Mutations in a minibinder designed against an Actinomycetes DUF4286 family protein

Target, the DUF4286 family protein: MMVYSVRSEFSDPQTRQRYLDWLTGGHAQALITQGGALRAEVALLDDGCVETRYLFASREAFAAYEAGPAVALRADSVAKFPPSADIRTTRSTGDLAGLYDS

Starting minibinder, 91 residues: MKLTKEQKKEYLEAAIYASGNLKLAQAGKASEKRKKEAEELLNQVLDLIKEKFSEEEYSEIYKRGIKKGVSLKEALEQAKKLAGEILEELQ

The two are predicted to dock like this:
């Protein structure tokens, strides 16, 4: 399994709150229902960064997301939260080394 | 501060997708709500590009076919490639 992490930094806390509301109000779920992700976690980190972590079954499943659904979902994000010096997003991928539940 | 190359690519991919999405909505029997949403998305993205890109960059993007639109399938499958080609030619 693999992890896809989207980290966004905001100069404006009100814009960050709108972004969190948008993420939790449907966008994170859309990566599951439309994008093929297995799980999504949305966190507001103590340094003010918003991190959304998605779990994909495989690198192939993530590549399928990137080739199609990602384009539509990112277009919506660009329209609502335009990338700029005040909204900076970094995307990362990695192998899932462990997953533990209580 | 200026947009990074990756940020510019995100705008271009969004514009290519939005053009194809509108073309499909107009060609099909989509509801008026869906047609309006597709038009609003394209207008929002084009306005952002006009604001954030130079006049030369915006003119070239528009000339390359953003206004004409592409099929949704083409937009989904080709957006990264076409956006990359347009951006490299502008650089």
């Amino acid at each position: 399994m693999m992890v896809y992490s989207v980290r966004s930094e905001f100069s404006d806390p009100q814009t960050r709150q709108r972004y969190l509301d948008w993420l939790t109000g449907g966008h994170a779920q859309a990566l599951i229902t439309q994008g093929g992700a297995l799980r999504a976690e949305v966190a507001l980190l103590d340094d003010g960064c918003v991190e959304t972590r998605y779990l994909f079954a495989s690198r192939e499943a993530f590549a399928a997301y990137e080739a199609g659904p990602a384009v539509a979902l990112r277009a919506d994000s660009v329209a609502k939260f335009p990338p700029s010096a005040d909204i900076r997003t970094t995307r990362s991928t990695g192998d899932l080394a462990g997953l533990y539940d209580s | 501060m200026k947009l990074t190359k990756e940020q510019k690519k995100e705008y271009l991919e969004a514009a290519i997708y939005a053009s194809g999405n509108l073309k499909l909505a107009q060609a099909g029997k989509a509801s008026e709500k869906r047609k309006k949403e597709a038009e609003e998305l394209l207008n929002q993205v084009l306005d952002l590009i006009k604001e954030k890109f130079s006049e030369e960059e915006y003119s070239e993007i528009y000339k390359r076919g953003i206004k004409k639109g592409v099929s949704l399938k083409e937009a989904l499958e080709q957006a990264k490639k076409l956006a990359g080609e347009i951006l490299e030619e502008l650089q």

The target site comprised a helical stretch from E66 to A79, a loop from P82 to A85, and strand residues I87, R88 and R91. Its middle was largely nonpolar, with charges toward the edges. The starting binder met it mainly through helix 1, supported by helices 2 and 4 and the N-terminal loop. All structures and binding effects came from computed models of the complex, not from measurement. Each mutant was made from and compared with the running best, initially the starting design.

Mutant 1. L41Y was predicted to diminish binding greatly. L41, on binder helix 2, had rested against target A75, whereas the tyrosine mutant could not be placed reliably on the target. The space beside this helix was probably too shallow for a large aromatic ring.

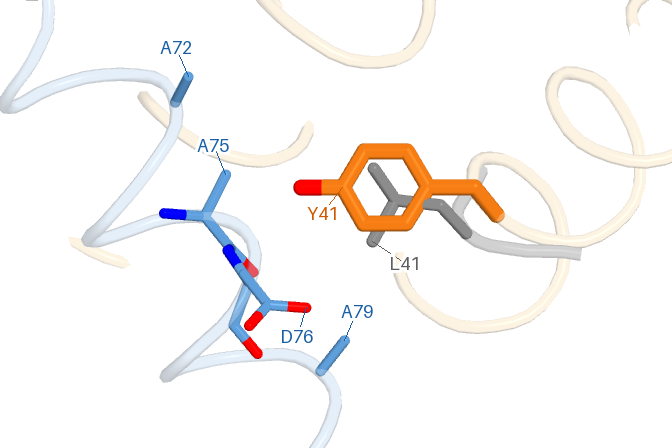
L41Y near target A72, A75, D76 and A79, with the old side chain in gray, the new one in orange and target residues in blue. Here and below, any dashes link polar atoms that lie close in one sampled model; a bond that most other predictions lack is treated as absent in the text.

Mutant 2. With Y11L, the modelled interface deteriorated sharply. Y11, on binder helix 1, had lain against target V78, P82 and P83 and hydrogen-bonded to the P83 backbone. The mutant had no dependable binding position, plausibly because leucine lacks both the hydroxyl and the aromatic face that suits proline rings.

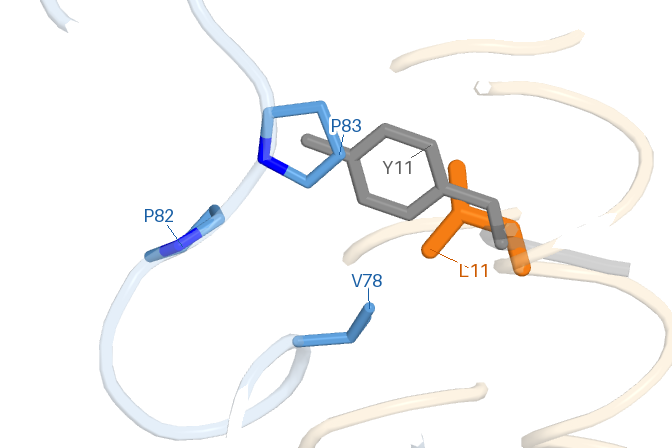
Y11L beside target V78, P82 and P83.

Mutant 3. Y17E + A79F was expected to reduce affinity severely. Y17 on binder helix 1 had covered target V71, A72 and A75, while A79 on binder helix 4 had only grazed V71. No convincing complex emerged. Placing a carboxylate over a nonpolar patch was a likely cause, although neither mutation was tested alone.

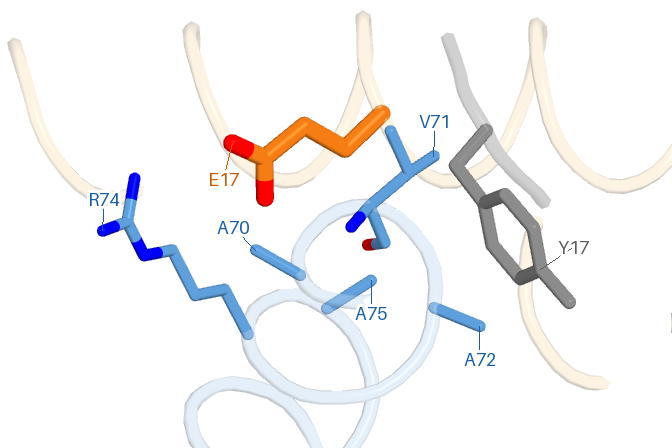
Y17E beside target V71, A72 and A75.

Mutant 4. For A14E + K80R, the predicted effect was strongly negative. A14 on binder helix 1 had nestled against target A75 and V78, and K80 on binder helix 4 had formed a salt bridge with target E66, near the like-charged R74. The mutant's placement was uncertain. Glutamate may have been too large and polar for the alanine's niche, but a cost from arginine could not be excluded.

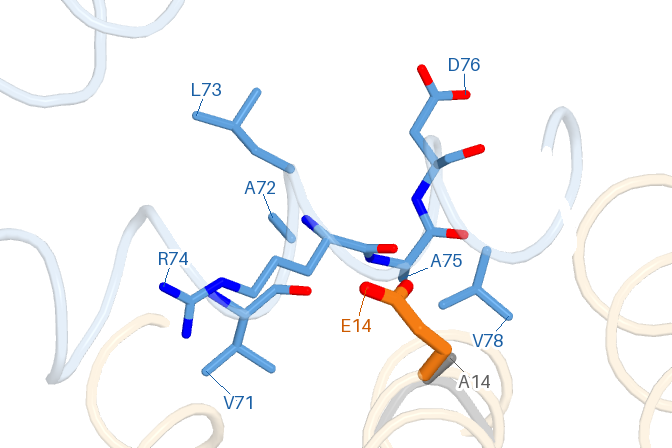
A14E, laid onto the earlier design's pose, near target R74, A75 and V78.

Mutant 5. Y11A was predicted to bind far more weakly. Alanine removed the ring that had covered target V78, P82 and P83, along with its hydrogen-bonding hydroxyl, and the bound arrangement became unreliable. Together with Y11L, this suggested that the tyrosine anchored the binder at the target loop.

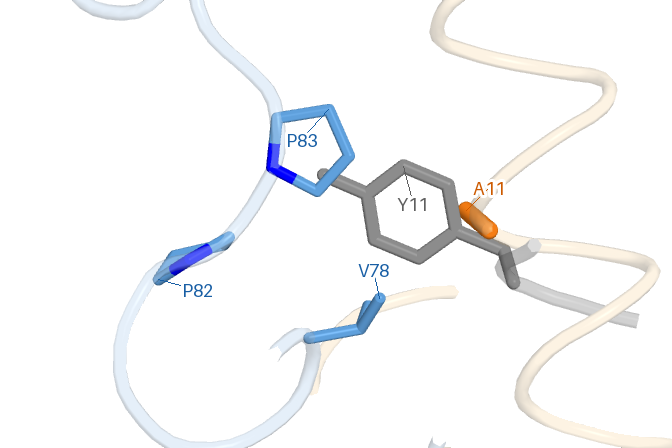
Y11A beside target V78, P82 and P83.

Mutant 6. Q7E + A79Y was predicted to boost binding and became the running best. On binder helix 1, E7 kept glutamine's contact with target P83 and exchanged a hydrogen bond to the S84 backbone for a salt bridge with R88. Binder Y79 packed against target V71, which alanine had scarcely reached, and binder E10 gained contact with target V78. Charge pairing and fuller nonpolar coverage could both have helped, but their contributions were not separated.

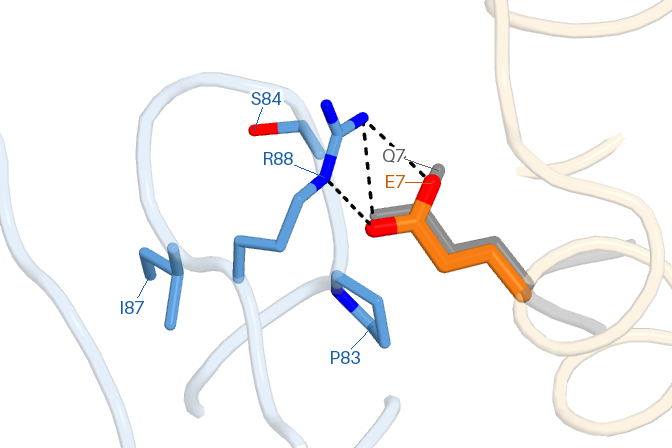
Q7E beside target P83, S84, I87 and R88.

Mutant 7. V45R + L48F caused a large deterioration of the modelled interface. On binder helix 2, V45 had lightly brushed target A79, and L48 had leaned on target P82. The mutant found no well-defined position. A charge beside nonpolar surface, crowding by the phenyl ring, or both could have been responsible.

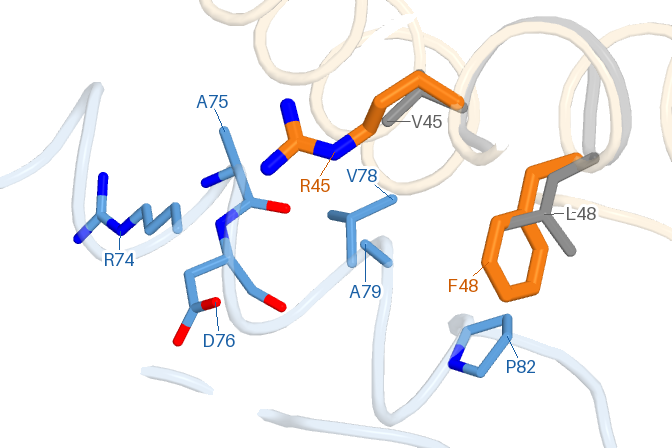
V45R + L48F, laid onto the earlier design's pose, near target V78, A79 and P82.

Mutant 8. L48V was expected to reduce affinity. Valine still touched target P82, as leucine had, and binder E7 gained contact with target S84, so the contacts did not explain the loss. The β-branched side chain may have suited binder helix 2 less well.

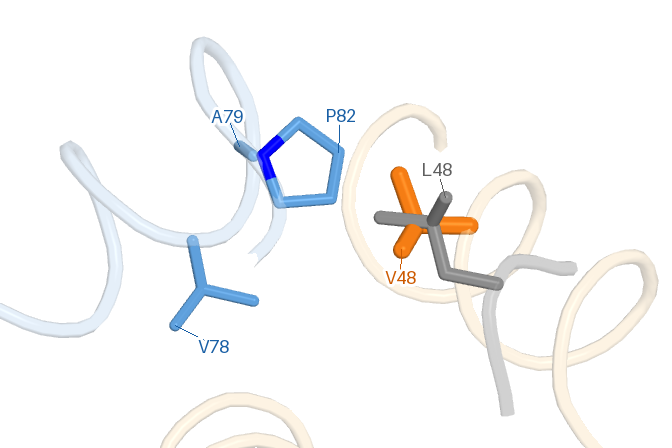
L48V beside target V78, A79 and P82.

Mutant 9. L48A left predicted binding about the same and was not carried forward. Alanine retained the contact with target P82, while binder Q44 and V45 settled against target A79 and binder E7 met target S84. These contacts may have offset the lost bulk. Alanine, like leucine, also favors helices more than valine does.

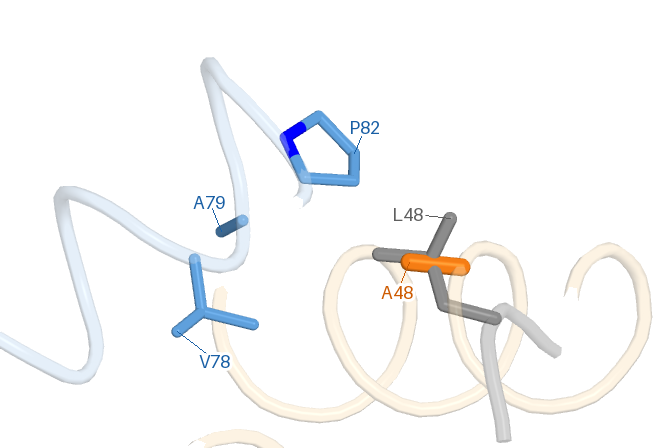
L48A beside target V78, A79 and P82.

Mutant 10. The predicted effect of A25I was neutral, and alanine was retained. Neither side chain at this position on binder helix 1 made lasting contact with the target, so the added nonpolar bulk apparently had nothing to cover. Binder E7 again picked up target S84.

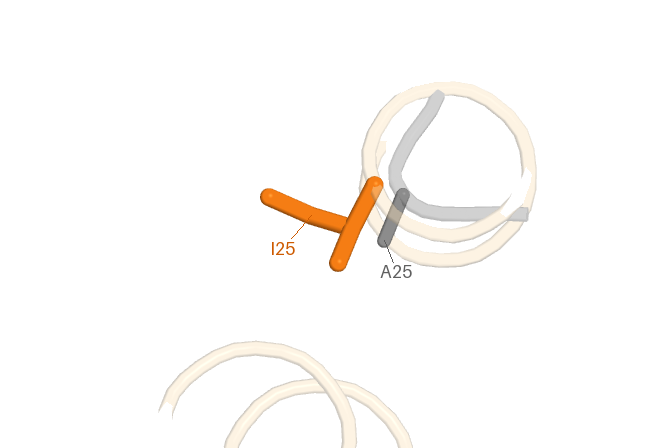
A25I, with no target residue close enough to be drawn.

Mutant 11. L24R was expected to enhance affinity and joined the running best. Neither leucine nor arginine, on binder helix 1, engaged the target steadily. Binder E7 gained contact with target S84, but this had also occurred in mutants that did not improve. The contacts therefore left the gain unexplained.

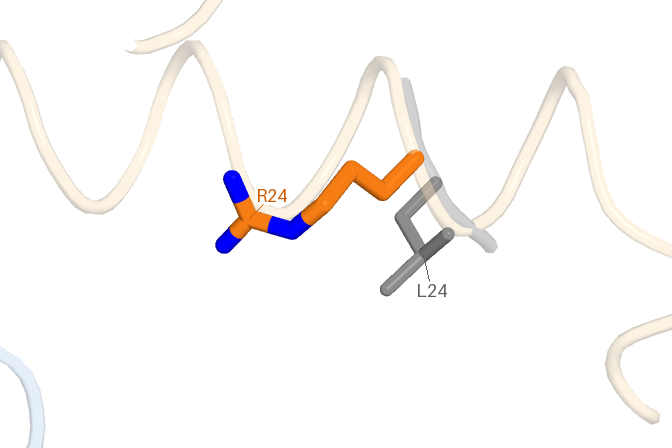
L24R, with no target residue near enough to show.

Mutant 12. L3Y was predicted to diminish binding severely. In the running best, L3 in the binder's N-terminal loop sat against target S84, whereas the tyrosine mutant gave no trustworthy complex. The longer, rigid ring may have fitted poorly between the two loops.

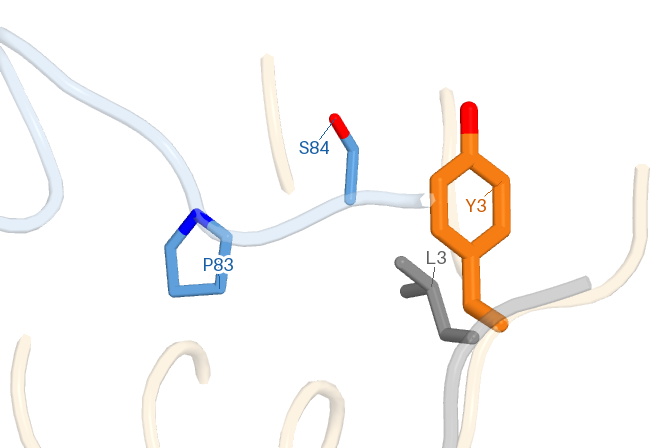
L3Y beside target P83 and S84.

Mutant 13. With G65I, the modelled interface improved, and the mutation was carried forward. Position 65, on binder helix 3, had no persistent target contact before or after. On binder helix 4, however, Y79 gained a hydrogen bond to the target E66 backbone, and contacts seen in earlier designs returned: Y79 with target V71, and the K80 salt bridge to target E66. Replacing a flexible glycine may have steadied the helices and positioned helix 4 indirectly.

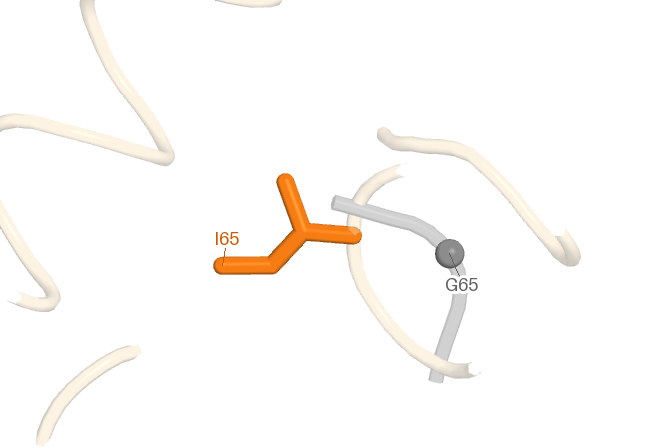
G65I, with no target residue within drawing range.

Mutant 14. A14D had a strongly negative predicted effect. The alanine methyl had fitted against target A75 and V78, and with aspartate the binder could no longer be positioned with confidence. As with the glutamate in mutant 4, the likely difficulty was burying a larger, charged group in a tight nonpolar space, and here the mutation acted alone.

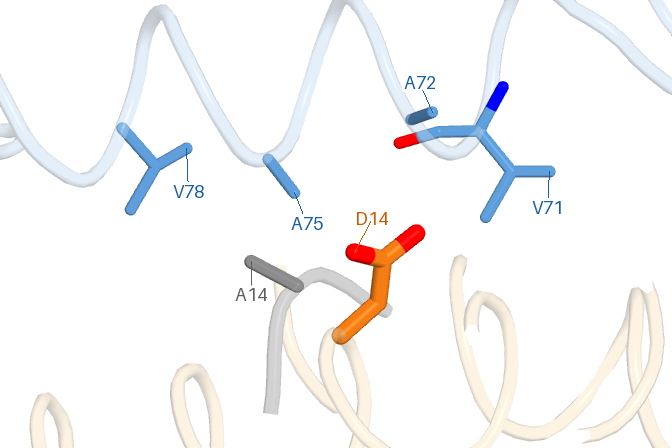
A14D beside target V71, A72, A75 and V78.

Mutant 15. E10Q + K52Y left expected affinity essentially unchanged and was not kept. E10 on binder helix 1 had contacted target V78 and formed a salt bridge with R91, whereas glutamine only skimmed these residues and P83. On binder helix 2, K52 had brushed target P82, P83 and S84, and tyrosine brushed only S84. The salt bridge thus appeared dispensable, unless the tyrosine compensated for it.

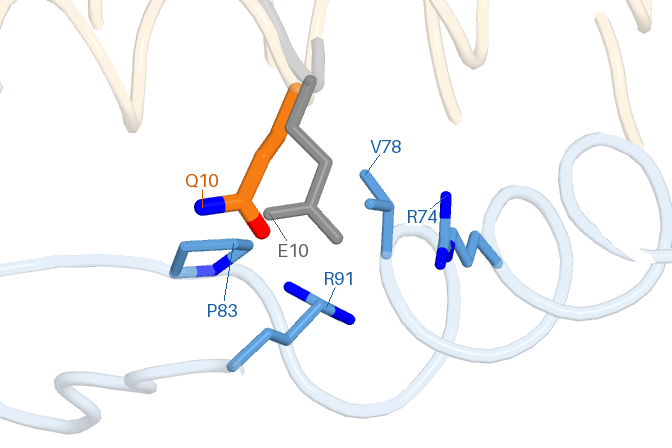
E10Q near target V78, P83 and R91.

Mutant 16. Y11L, now made in the updated running best, was predicted to bind more weakly. Leucine kept contact with target P83 but lost V78, P82 and the backbone hydrogen bond. Binder L48 shifted from target A79 to V78, while binder Q44 met target A79 and binder E7 packed against target R88. The penalty was smaller than in mutant 2, perhaps because the accumulated mutations helped hold the binder in place.

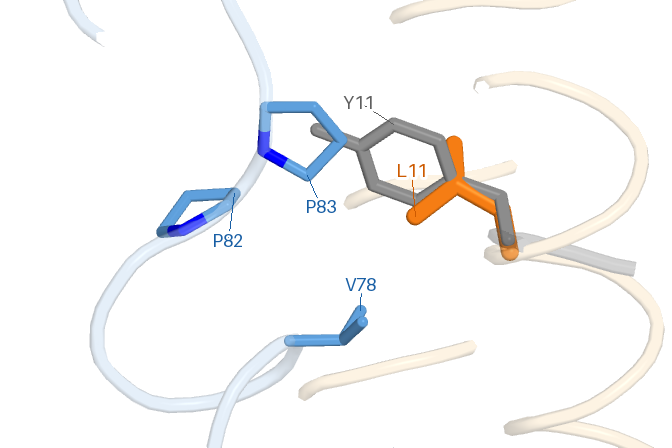
Y11L beside target V78, P82 and P83.

Mutant 17. Y79R was expected to reduce affinity. Arginine preserved both the hydrogen bond to the target E66 backbone and the contact with target V71, but neighboring binder K80 lost its salt bridge to E66. An extra positive charge beside K80, itself close to target R74, may have disfavored that pairing.

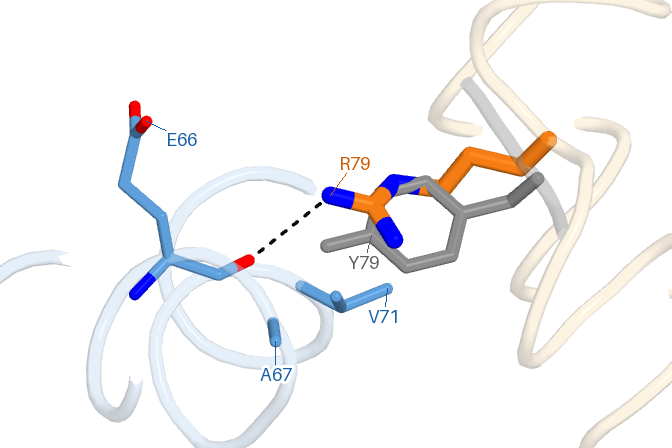
Y79R beside target E66, A67 and V71.

The best design overall was mutant 13, which carried Q7E + L24R + G65I + A79Y. It was predicted to bind far more tightly than the starting design, and its interface was modelled with confidence.

Final minibinder: MKLTKEEKKEYLEAAIYASGNLKRAQAGKASEKRKKEAEELLNQVLDLIKEKFSEEEYSEIYKRIIKKGVSLKEALEQYKKLAGEILEELQ

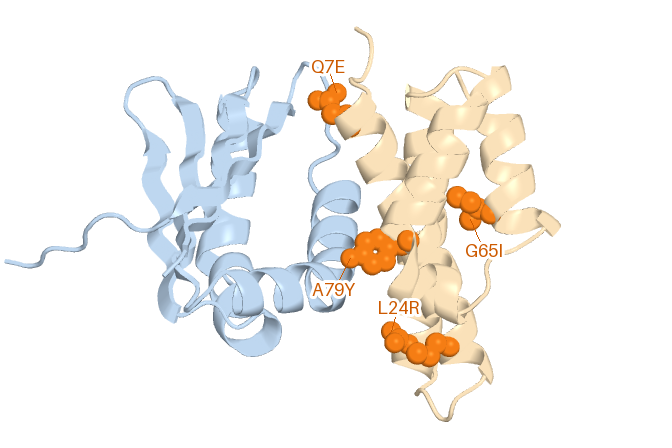
The final complex, with the target in pale blue, the binder in pale orange and the side chains of Q7E + L24R + G65I + A79Y as orange spheres.

The predictions favored a binder that fitted the target's nonpolar middle closely. Binder helix 1 carried this core, with tyrosine at 11 for the target prolines and P83 backbone, alanine at 14 against target A75 and V78, and probably an aromatic ring at 17 over target V71, A72 and A75. On binder helix 2, leucine suited position 41, and either leucine or alanine suited 48. At the edges, the favored design paired binder E7 with target R88, and binder Y79 and K80 with target V71 and E66, although E7 and Y79 were introduced together. Away from direct contact, it carried arginine at 24 and isoleucine at 65. The predictions disfavored tyrosine at binder positions 3 and 41, loss of the ring at 11, aspartate at 14, valine at 48 and arginine at 79. Charges at 17 and 45 also looked unfavorable, on the weaker evidence of double mutants.